# Fitting an antibody to the strands of a YpeB-like protein

A surface made of β-strands poses a mixed chemical problem. On this peptidase YpeB-like protein from *Permianibacter aggregans*, lysines and an arginine lie among leucines, valines and glycines. A binder has to cover the greasy patches while leaving the charges and exposed backbone with partners as good as water.

All structures and outcomes here are computed, inferred from how a predictive model rates each interface, and none is measured.

Target sequence: MVVYMRSVLLTWLLLCGGPAYSWSAPEPLHAAQQRTITESQAASAALRAVPGKVLGVQKIQNGERVLYKVKILTDDGRVRIVTVDGSTGNVLSR

Starting antibody Fv: VH: EVQLVESGGGLVQPGGSLRLSCAASGFTFSDYEFSWVRQAPGKGLEWVSLIIKDGSTYYADSVKGRFIISRDNSKNTLYLQMNSLRAEDTAVYYCARYDFRYDREVWGQGTTVTVSS VL: DIQLTQSPSFLSASVGDRVTITCRASQGDDDSLAWYQQKPGKAPKLLIYGADNLESGVPSRFSGSGSGTEFKLTISSLQPEDFATYYCQQLGSTITFTFGQGTRLEIK

Predicted starting complex, target first:
């Protein structure tokens, strides 16, 4: 698997020392997790749907939503584009 | 500034061999795919070969088995080894950087190969 | 592999004319088509990528359109410096990158 460029820039950074409410209007209701899967995770999800060789992953901001377009070279010499939901990892189209 | 500079062209006899080089600068070489394209005198553009980031290689039928594309990421250099050359291989050879995200190529200025008795 | 056929192969037109060059693909599934201009003795210059995206520095009189199997390059008002050969290129639908046979444009 070769085409996971820009790899995992997103590290979980936990604010261990900060006061819980240093921000005036926090979003406290959610798990405080990053909500976007990595390019590597998107590529893995795409490969499960369409076997082949990953040529590249493009992250696309679609309004509030992150999508990954994963280009896969299949054994028949065609390039398929698999769209993966950036929050769920679900394959949205093949 | 993105630059691709081809070298190694020249005159060679039929059946001979020649190696082209493409020196790249101005970008992270290992992040991209590369292709060779050629143009015979007075003719159109012809795709020759592609190498992807993992080193896998692909060829036009007209050169398959005779040409070998390769890359050296440590030297930022793309190569085309041309063997068993024929008169119809006479052309200007361009190297190009391919960006799969935008399906867009950046080209060098070319190097001329002449295969003649 | 995708085969590309350009029409016309040769075109003669006057300064100021609207010129359209067509590229027809034997199959198509993602509109990844580029257009190039080539002048004698020079490397091809990218005009359009992704069927309709104008390359930076290219005059706005150039535009691309089309999808599927039929694509067009349009020059809205032909200028003397537009004398050249034009090529379409398919890349991104298969691992082989193919070119149209070219269209030579002469200015009357």
């Amino acid at each position: 698997m070769v085409v996971y460029m820009r790899s995992v820039l997103l590290t979980w950074l936990l604010l261990c020392g900060g006061p819980a409410y240093s921000w005036s209007a926090p979003e406290p209701l959610h798990a405080a997790q990053q909500r976007t899967i990595t390019e590597s995770q998107a590529a893995s999800a795409a490969l499960r749907a369409v076997p082949g060789k990953v040529l590249g992953v493009q992250k696309i901001q679609n309004g509030e939503r992150v999508l990954y377009k994963v280009k896969i070279l299949t054994d028949d010499g065609r390039v398929r584009i698999v769209t993966v939901d950036g929050s769920t990892g679900n394959v949205l189209s093949r | 500034e993105v630059q691709l500079v081809e070298s190694g062209g020249g005159l060679v006899q039929p059946g001979g061999s020649l190696r082209l080089s493409c020196a790249a600068s101005g970008f992270t070489f290992s992040d991209y795919e590369f292709s060779w394209v050629r143009q015979a005198p007075g003719k159109g553009l012809e795709w020759v070969s592609l190498i992807i980031k993992d080193g896998s290689t692909y060829y036009a039928d007209s050169v398959k088995g005779r040409f070998i594309i390769s890359r050296d990421n440590s030297k930022n250099t793309l190569y085309l080894q041309m063997n068993s050359l024929r008169a119809e291989d006479t052309a200007v050879y361009y190297c190009a950087r391919y960006d799969f995200r935008y399906d867009r190529e950046v080209w060098g200025q070319g190097t001329t190969v002449t295969v003649s008795s | 592999d995708i085969q590309l056929t350009q029409s016309p192969s040769f075109l003669s037109a006057s300064v100021g004319d609207r010129v359209t060059i067509t590229c027809r693909a034997s199959q198509g599934d993602d509109d990844s088509l580029a257009w190039y201009q080539q002048k004698p003795g020079k490397a091809p210059k990218l005009l359009i990528y992704g069927a309709d995206n104008l390359e930076s520095g290219v005059p706005s009189r150039f535009s691309g359109s089309g999808s599927g199997t039929e694509f067009k390059l349009t020059i809205s008002s032909l200028q003397p410096e537009d004398f050249a050969t034009y090529y379409c290129q398919q890349l991104g639908s298969t691992i082989t990158f193919t070119f149209g046979q070219g269209t030579r444009l002469e200015i009357k």

Numbering runs sequentially along each chain. Residues marked heavy or light are the antibody's, and all others are the target's. Each candidate is made from the best design so far, the parent.

At the start, heavy CDR-H2 faces the target's Lys53, Leu55 and Leu73, while CDR-H3 reaches Gln58 and Lys71. Light CDR-L3 hydrogen-bonds, backbone to backbone, with Gly77 and Val79.

## Candidate 1

Heavy Ile52Leu + light Thr94Leu is predicted to bind more strongly than the starting design, and becomes the parent. Heavy Leu52 rests on Leu55 as isoleucine did, and light Leu94 only grazes Gly77, Arg78 and Val79. More happens nearby: heavy Asp54, Arg101 and Tyr102 settle against Lys53, Gly56 and Gln58 respectively, while heavy Tyr58 leaves Leu73. A subtle reseating may explain the gain, but neither mutation can claim it alone.

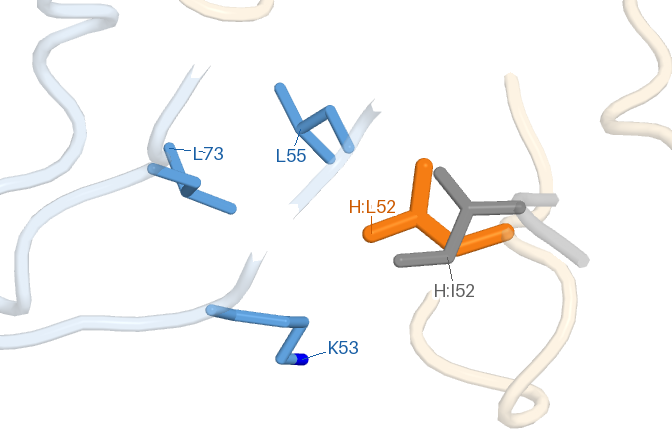
Heavy Ile52Leu near Lys53, Leu55 and Leu73, with the old side chain gray, the new one orange and target residues blue. Only one of the repeated predictions is pictured each time, with dashes for its possible hydrogen bonds; the text counts only contacts that most of the models share.

## Candidate 2

The takeaway for heavy Ser56Asp + light Ser32Ala is that predicted binding deteriorates. Heavy position 56 trades a hydrogen bond to Lys53 for a salt bridge, and heavy Lys53 finds the backbone of the target's Leu55. Light position 32 loses its faint contact with Lys71. These changes look mostly favorable and don't explain the loss.

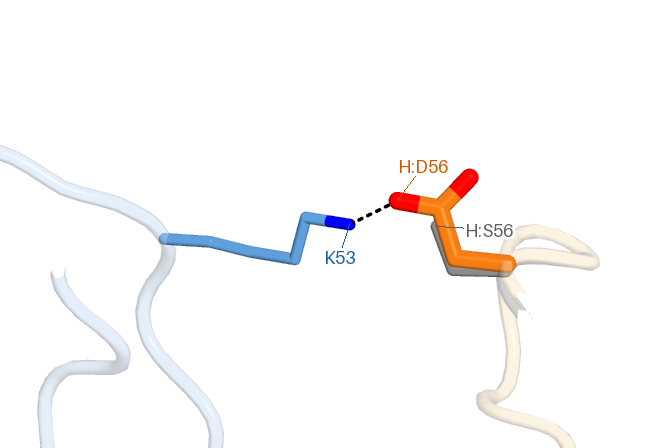
Heavy Ser56Asp beside the target's Lys53.

## Candidate 3

For heavy Ser56Asp + light Asp30Asn + light Ser93Glu + light Leu94Thr, the computed verdict is a gain, making this the parent. Heavy Asp56 again pairs with Lys53. Light Asn30 keeps the contact with Ile81 and adds a hydrogen bond to the Val79 backbone, plausibly because its amide can donate one where a carboxylate cannot. Light Glu93 retains the backbone link to Val79, and light Thr94 stays peripheral. The credit can't yet be divided.

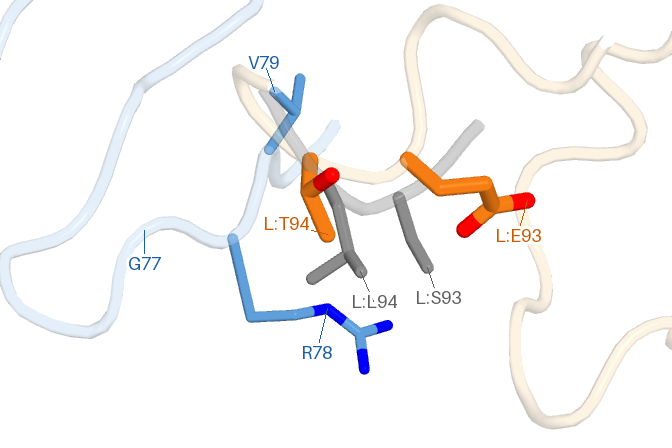
Light Ser93Glu and Leu94Thr alongside Gly77, Arg78 and Val79.

## Candidate 4

With heavy Glu33Phe + heavy Phe100Met + light Thr94Tyr, modelled affinity appears higher, and all three mutations are carried forward. In CDR-H1, heavy Phe33 covers Leu55, which glutamate only brushed; a nonpolar ring is a more natural neighbor for leucine. Heavy Leu52 switches from Leu55 to Lys53. Heavy Met100 keeps the backbone hydrogen bond to Lys71 and now lies against that residue and Gly56. Light Tyr94 leans on Gly77 and Arg78. Any of these could contribute.

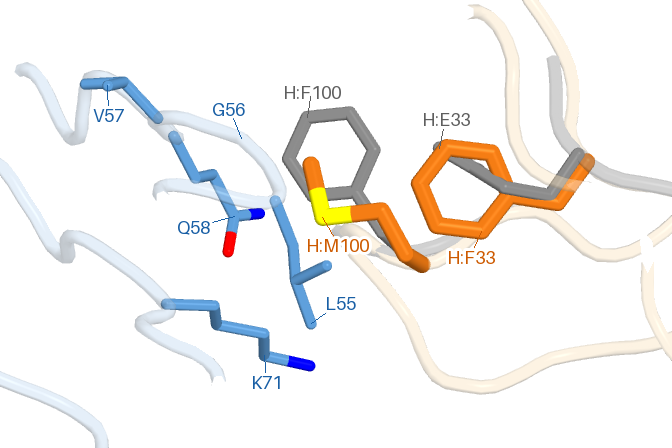
Heavy Phe100Met and Glu33Phe with Leu55, Gly56, Val57, Gln58 and Lys71.

## Candidate 5

Introduced together, heavy Met100Phe + light Ser32Ala + light Tyr94Thr leave predicted affinity about the same, so the parent stays. Heavy Phe100 lies over Gly56 and Val57 with its backbone still bonded to Lys71. Light Thr94 gives up the tyrosine's close fit, and light position 32 makes no lasting contact either way. The methionine and tyrosine seem dispensable.

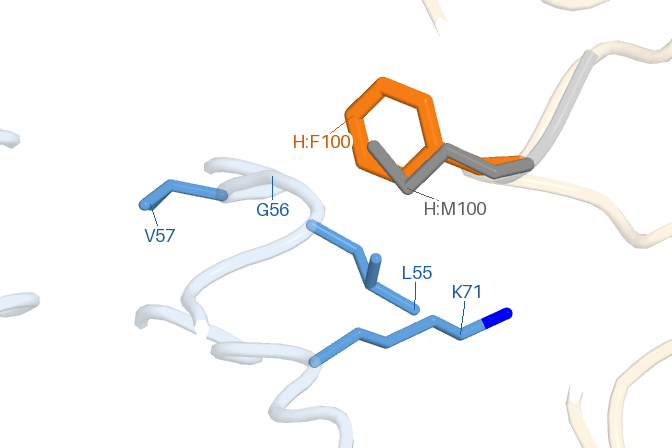
Heavy Met100Phe among Leu55, Gly56, Val57 and Lys71.

## Candidate 6

Built from the parent, heavy Phe33Ile + heavy Leu52Tyr + heavy Met100Asp is predicted to be a far weaker binder. Heavy Ile33 loses Leu55, and heavy Tyr52 moves onto it. Heavy Asp100 forms a salt bridge with Lys71, replacing the methionine's packing and backbone bond. The antibody sits differently, breaking the links from heavy Asp54 to Lys53, heavy Arg101 to Gln58 and light Asn30 to Val79. The new charge pair apparently cannot pay for that disruption.

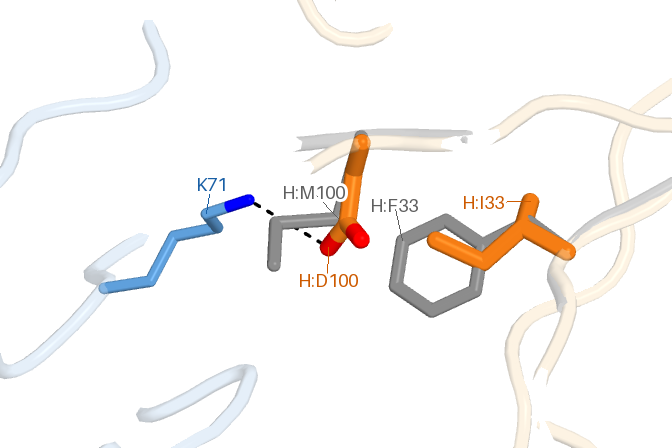
Heavy Met100Asp and Phe33Ile with Lys71, the old binder overlaid on the new pose.

## Candidate 7

For heavy Phe33Leu + heavy Leu52Ile + light Glu93Gln + light Tyr94Gln, the upshot is poorer predicted binding. Heavy Leu33 hardly reaches Leu55, though heavy Ile52 contacts both it and Lys53. Light Gln93 preserves the backbone bond to Val79, and light Gln94 keeps Arg78 but not Gly77. Light Asn30, though unmutated, lets go of Val79 and Ile81. That release and the smaller side chain at heavy 33 are both plausible costs.

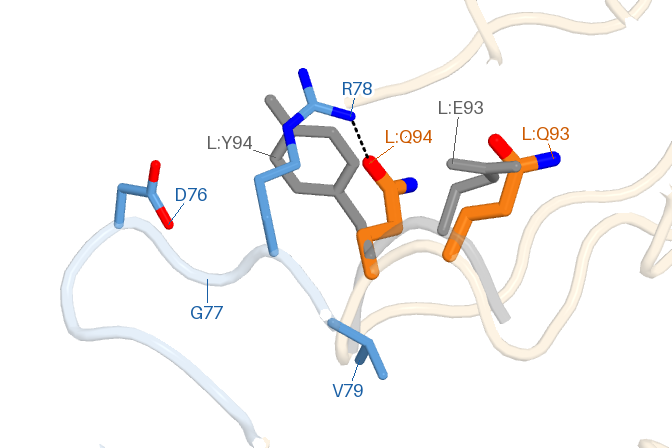
Light Tyr94Gln and Glu93Gln near Asp76, Gly77, Arg78 and Val79.

## Candidate 8

Heavy Leu52Met + light Gly92Val comes out as a large predicted loss. Heavy Met52 turns from Lys53 to Leu55, and light Val92 loses the glycine's slight touch on Val79. Heavy Tyr58 leaves Leu73, heavy Met100 leaves Gly56, and heavy Arg101 slides from Gln58 to Val57. New contacts, including a backbone bond from light Tyr94 to Gly77, don't compensate. Perhaps CDR-L3 needs glycine's small size or flexibility, though the methionine could also be responsible.

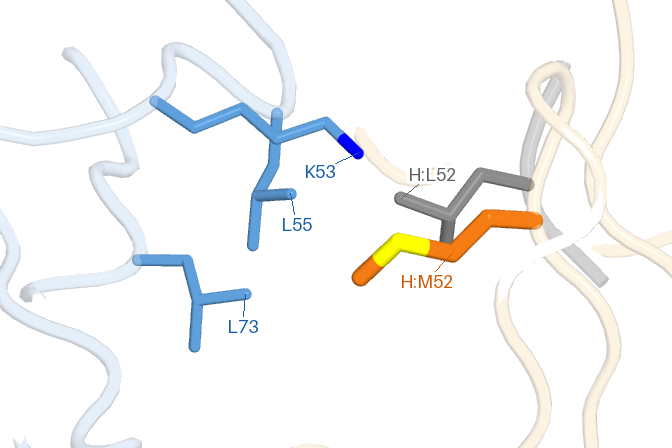
Heavy Leu52Met with Lys53, Leu55 and Leu73.

## Candidate 9

The modelled affinity of heavy Met100Phe + light Tyr94Thr seems to match the parent's, which stays. Heavy Phe100 again covers Gly56 and Val57 and keeps its backbone bond. Light Thr94 touches Arg78, which also gains a hydrogen bond from light Gln27. This candidate undoes everything in candidate 4 except heavy Glu33Phe, pointing to the ring on Leu55 as the main source of that gain.

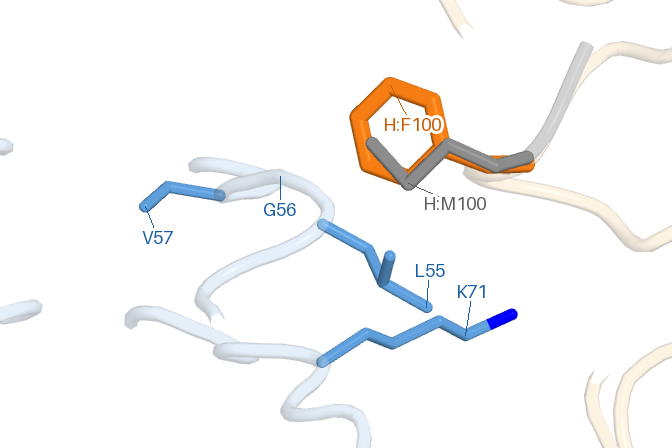
Heavy Met100Phe beside Leu55, Gly56, Val57 and Lys71.

## Candidate 10

Heavy Leu52Asp + heavy Met100Tyr + heavy Tyr102Phe + light Gly92Asp compromises predicted affinity. Polar contacts multiply: heavy Asp52 pairs with Lys53, heavy Tyr100 hydrogen-bonds to the Val57 backbone, and light Glu93 pairs with Arg78. Heavy 102 and light 92 remain marginal, but light Asn30 disengages from Val79 and Ile81. Lys53 already has acidic partners, so another may add more repulsion and desolvation cost than attraction.

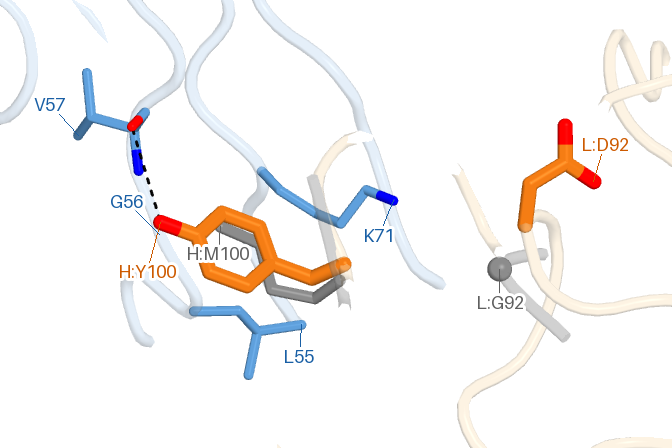
Heavy Met100Tyr and light Gly92Asp, with Leu55, Gly56, Val57 and Lys71 drawn.

## Candidate 11

The heavy Leu52Val + heavy Asp103Gln variant is modelled as much weaker than the parent. Heavy Val52 loses Lys53 and only skims Leu55. Heavy Gln103, being uncharged, cannot keep the salt bridge to Lys71 and lands on Ile81. The antibody reorients, and although heavy Tyr98 picks up Lys71, heavy Met100 loses its backbone bond there and light Asn30 detaches. The aspartate may hold CDR-H3 in register.

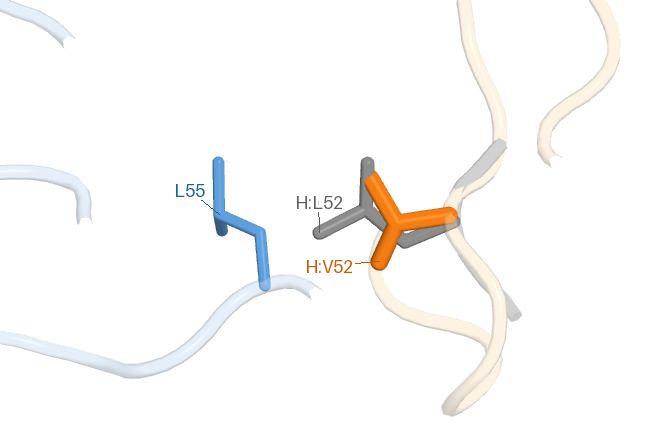
Heavy Leu52Val near Leu55, the old binder superimposed on the new pose.

## Candidate 12

With heavy Met100Phe + light Ser32Ala, predicted binding holds steady and the parent is kept. Heavy Phe100 preserves the Gly56 contact and the backbone bond to Lys71, while light position 32 remains out of reach. Glycine leaves the strand's surface open, which may be why a ring and a flexible chain fit equally well.

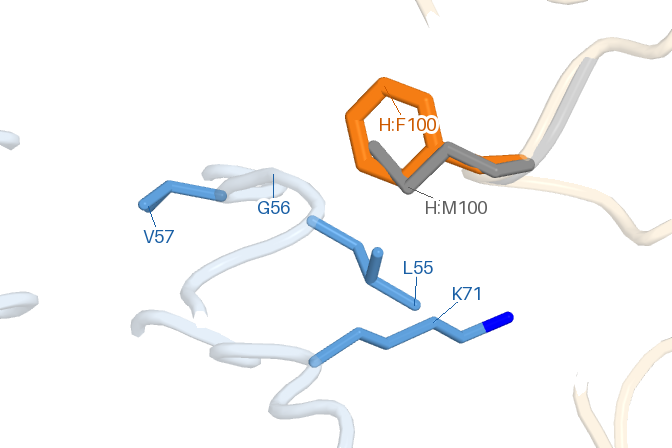
Heavy Met100Phe against Leu55, Gly56, Val57 and Lys71.

## Candidate 13

The computed verdict on heavy Leu52Val + light Asn30Ser + light Glu93Asp is a loss. Heavy Val52 makes only glancing contact with Lys53 and Leu55, as heavy Asp56 closes in on Lys53. Light Ser30 holds neither Val79 nor Ile81. Light Asp93 keeps its backbone bond, but light Tyr94 slips off Gly77. The shorter side chains at heavy 52 and light 30 probably fall short of their partners.

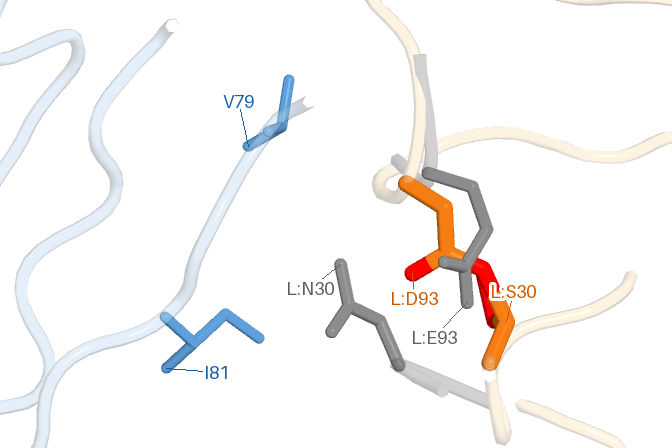
Light Glu93Asp and Asn30Ser near Val79 and Ile81.

## Candidate 14

Light Asn30Asp + light Tyr94Thr appears to lower predicted affinity. Light Asp30 loses both Val79 and Ile81, and light Thr94 only brushes Gly77, Arg78 and Val79. Since that threonine is tolerated in candidates 5 and 9, the aspartate is the likelier cause. It has nearly the shape of asparagine but no amide hydrogen to offer the backbone.

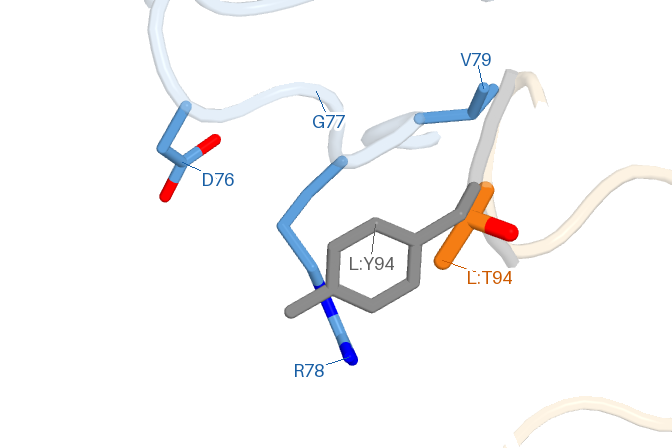
Light Tyr94Thr beside Asp76, Gly77, Arg78 and Val79.

## Candidate 15

Bringing in heavy Tyr58Met + light Asp29Trp + light Ile95Met sharply reduces predicted affinity. Heavy Met58 scarcely meets Leu73, and light Trp29 loses the aspartate's faint contact with Arg78. Light Met95 moves to Val79, abandoning the isoleucine's hold on Leu55 and Leu73 and its backbone bond to Gly77. Heavy Leu52 also leaves Lys53, and light Asn30 loses its hydrogen bond. Uncovering Leu73 from both chains is a likely cost, though no mutation is isolated.

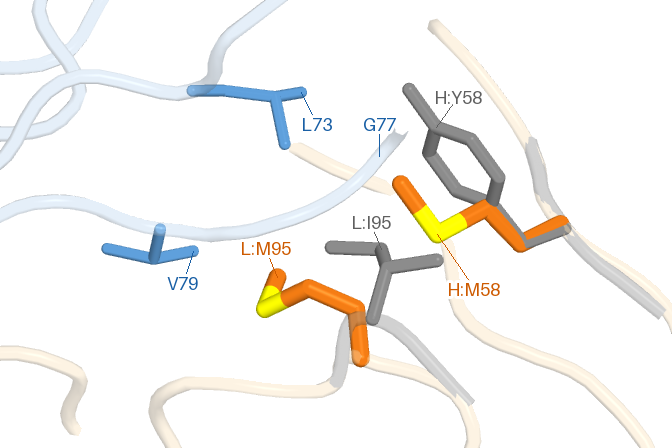
Light Ile95Met and heavy Tyr58Met with Leu73, Gly77 and Val79, the old binder overlaid on the new pose.

## Candidate 16

Light Ser32Ala + light Tyr94Thr is predicted to bind about as well as the parent, which stays. Light Ala32, like the serine, has no stable partner. Light Thr94 loosens the contact with Gly77 and Arg78, while light Gln27 hydrogen-bonds to Arg78, possibly offsetting it. Both positions seem forgiving of these swaps.

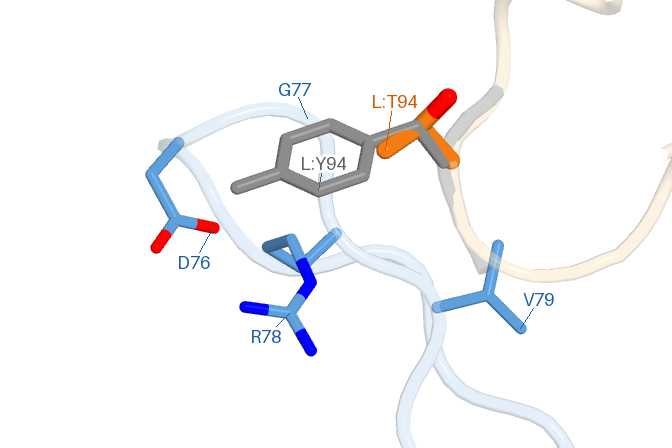
Light Tyr94Thr with Asp76, Gly77, Arg78 and Val79.

## What this target wants

Candidate 4 is the best design overall, with a confidently modelled interface and far better predicted binding than the start. It carries heavy Glu33Phe + Ile52Leu + Ser56Asp + Phe100Met and light Asp30Asn + Ser93Glu + Thr94Tyr.

Final sequence: VH: EVQLVESGGGLVQPGGSLRLSCAASGFTFSDYFFSWVRQAPGKGLEWVSLILKDGDTYYADSVKGRFIISRDNSKNTLYLQMNSLRAEDTAVYYCARYDMRYDREVWGQGTTVTVSS VL: DIQLTQSPSFLSASVGDRVTITCRASQGDNDSLAWYQQKPGKAPKLLIYGADNLESGVPSRFSGSGSGTEFKLTISSLQPEDFATYYCQQLGEYITFTFGQGTRLEIK

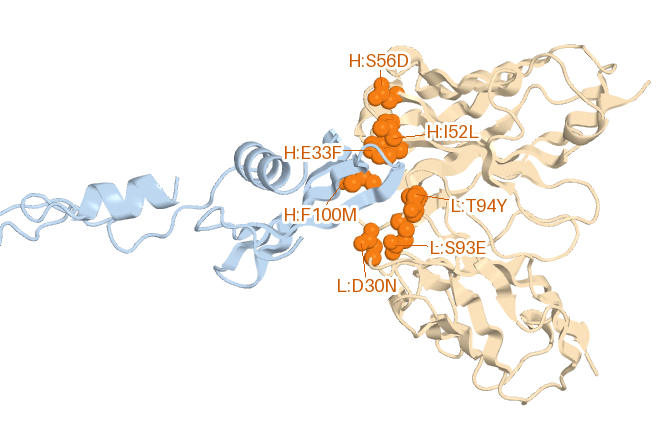
The final complex, target pale blue and binder pale orange, with side chains that differ from the start as orange spheres.

The predictions favor nonpolar cover for the target's leucines: phenylalanine at heavy 33 on Leu55, tyrosine at heavy 58 on Leu73, and isoleucine at light 95 spanning both. Leucine is the safest choice at heavy 52, although it is only ever replaced alongside other mutations.

Around that patch, they favor aspartate at heavy 103 for Lys71 and an acidic CDR-H2 for Lys53, though heavy Asp56 has no demonstrated benefit of its own. The target's backbone matters too: asparagine at light 30 bonds to it at Val79, while light 93 and 95 pair with it through their own backbones. Heavy 100 takes methionine or phenylalanine, light 94 tyrosine or threonine, and light 32 serine or alanine.

The predictions argue against shrinking heavy 33, replacing light Gly92, neutralizing heavy Asp103 or removing the amide at light 30, though all these changes come with others. They also discourage adding acids just because the site is basic. Candidates with aspartate at heavy 52 or 100 gain a salt bridge, lose established contacts and are predicted to bind more weakly.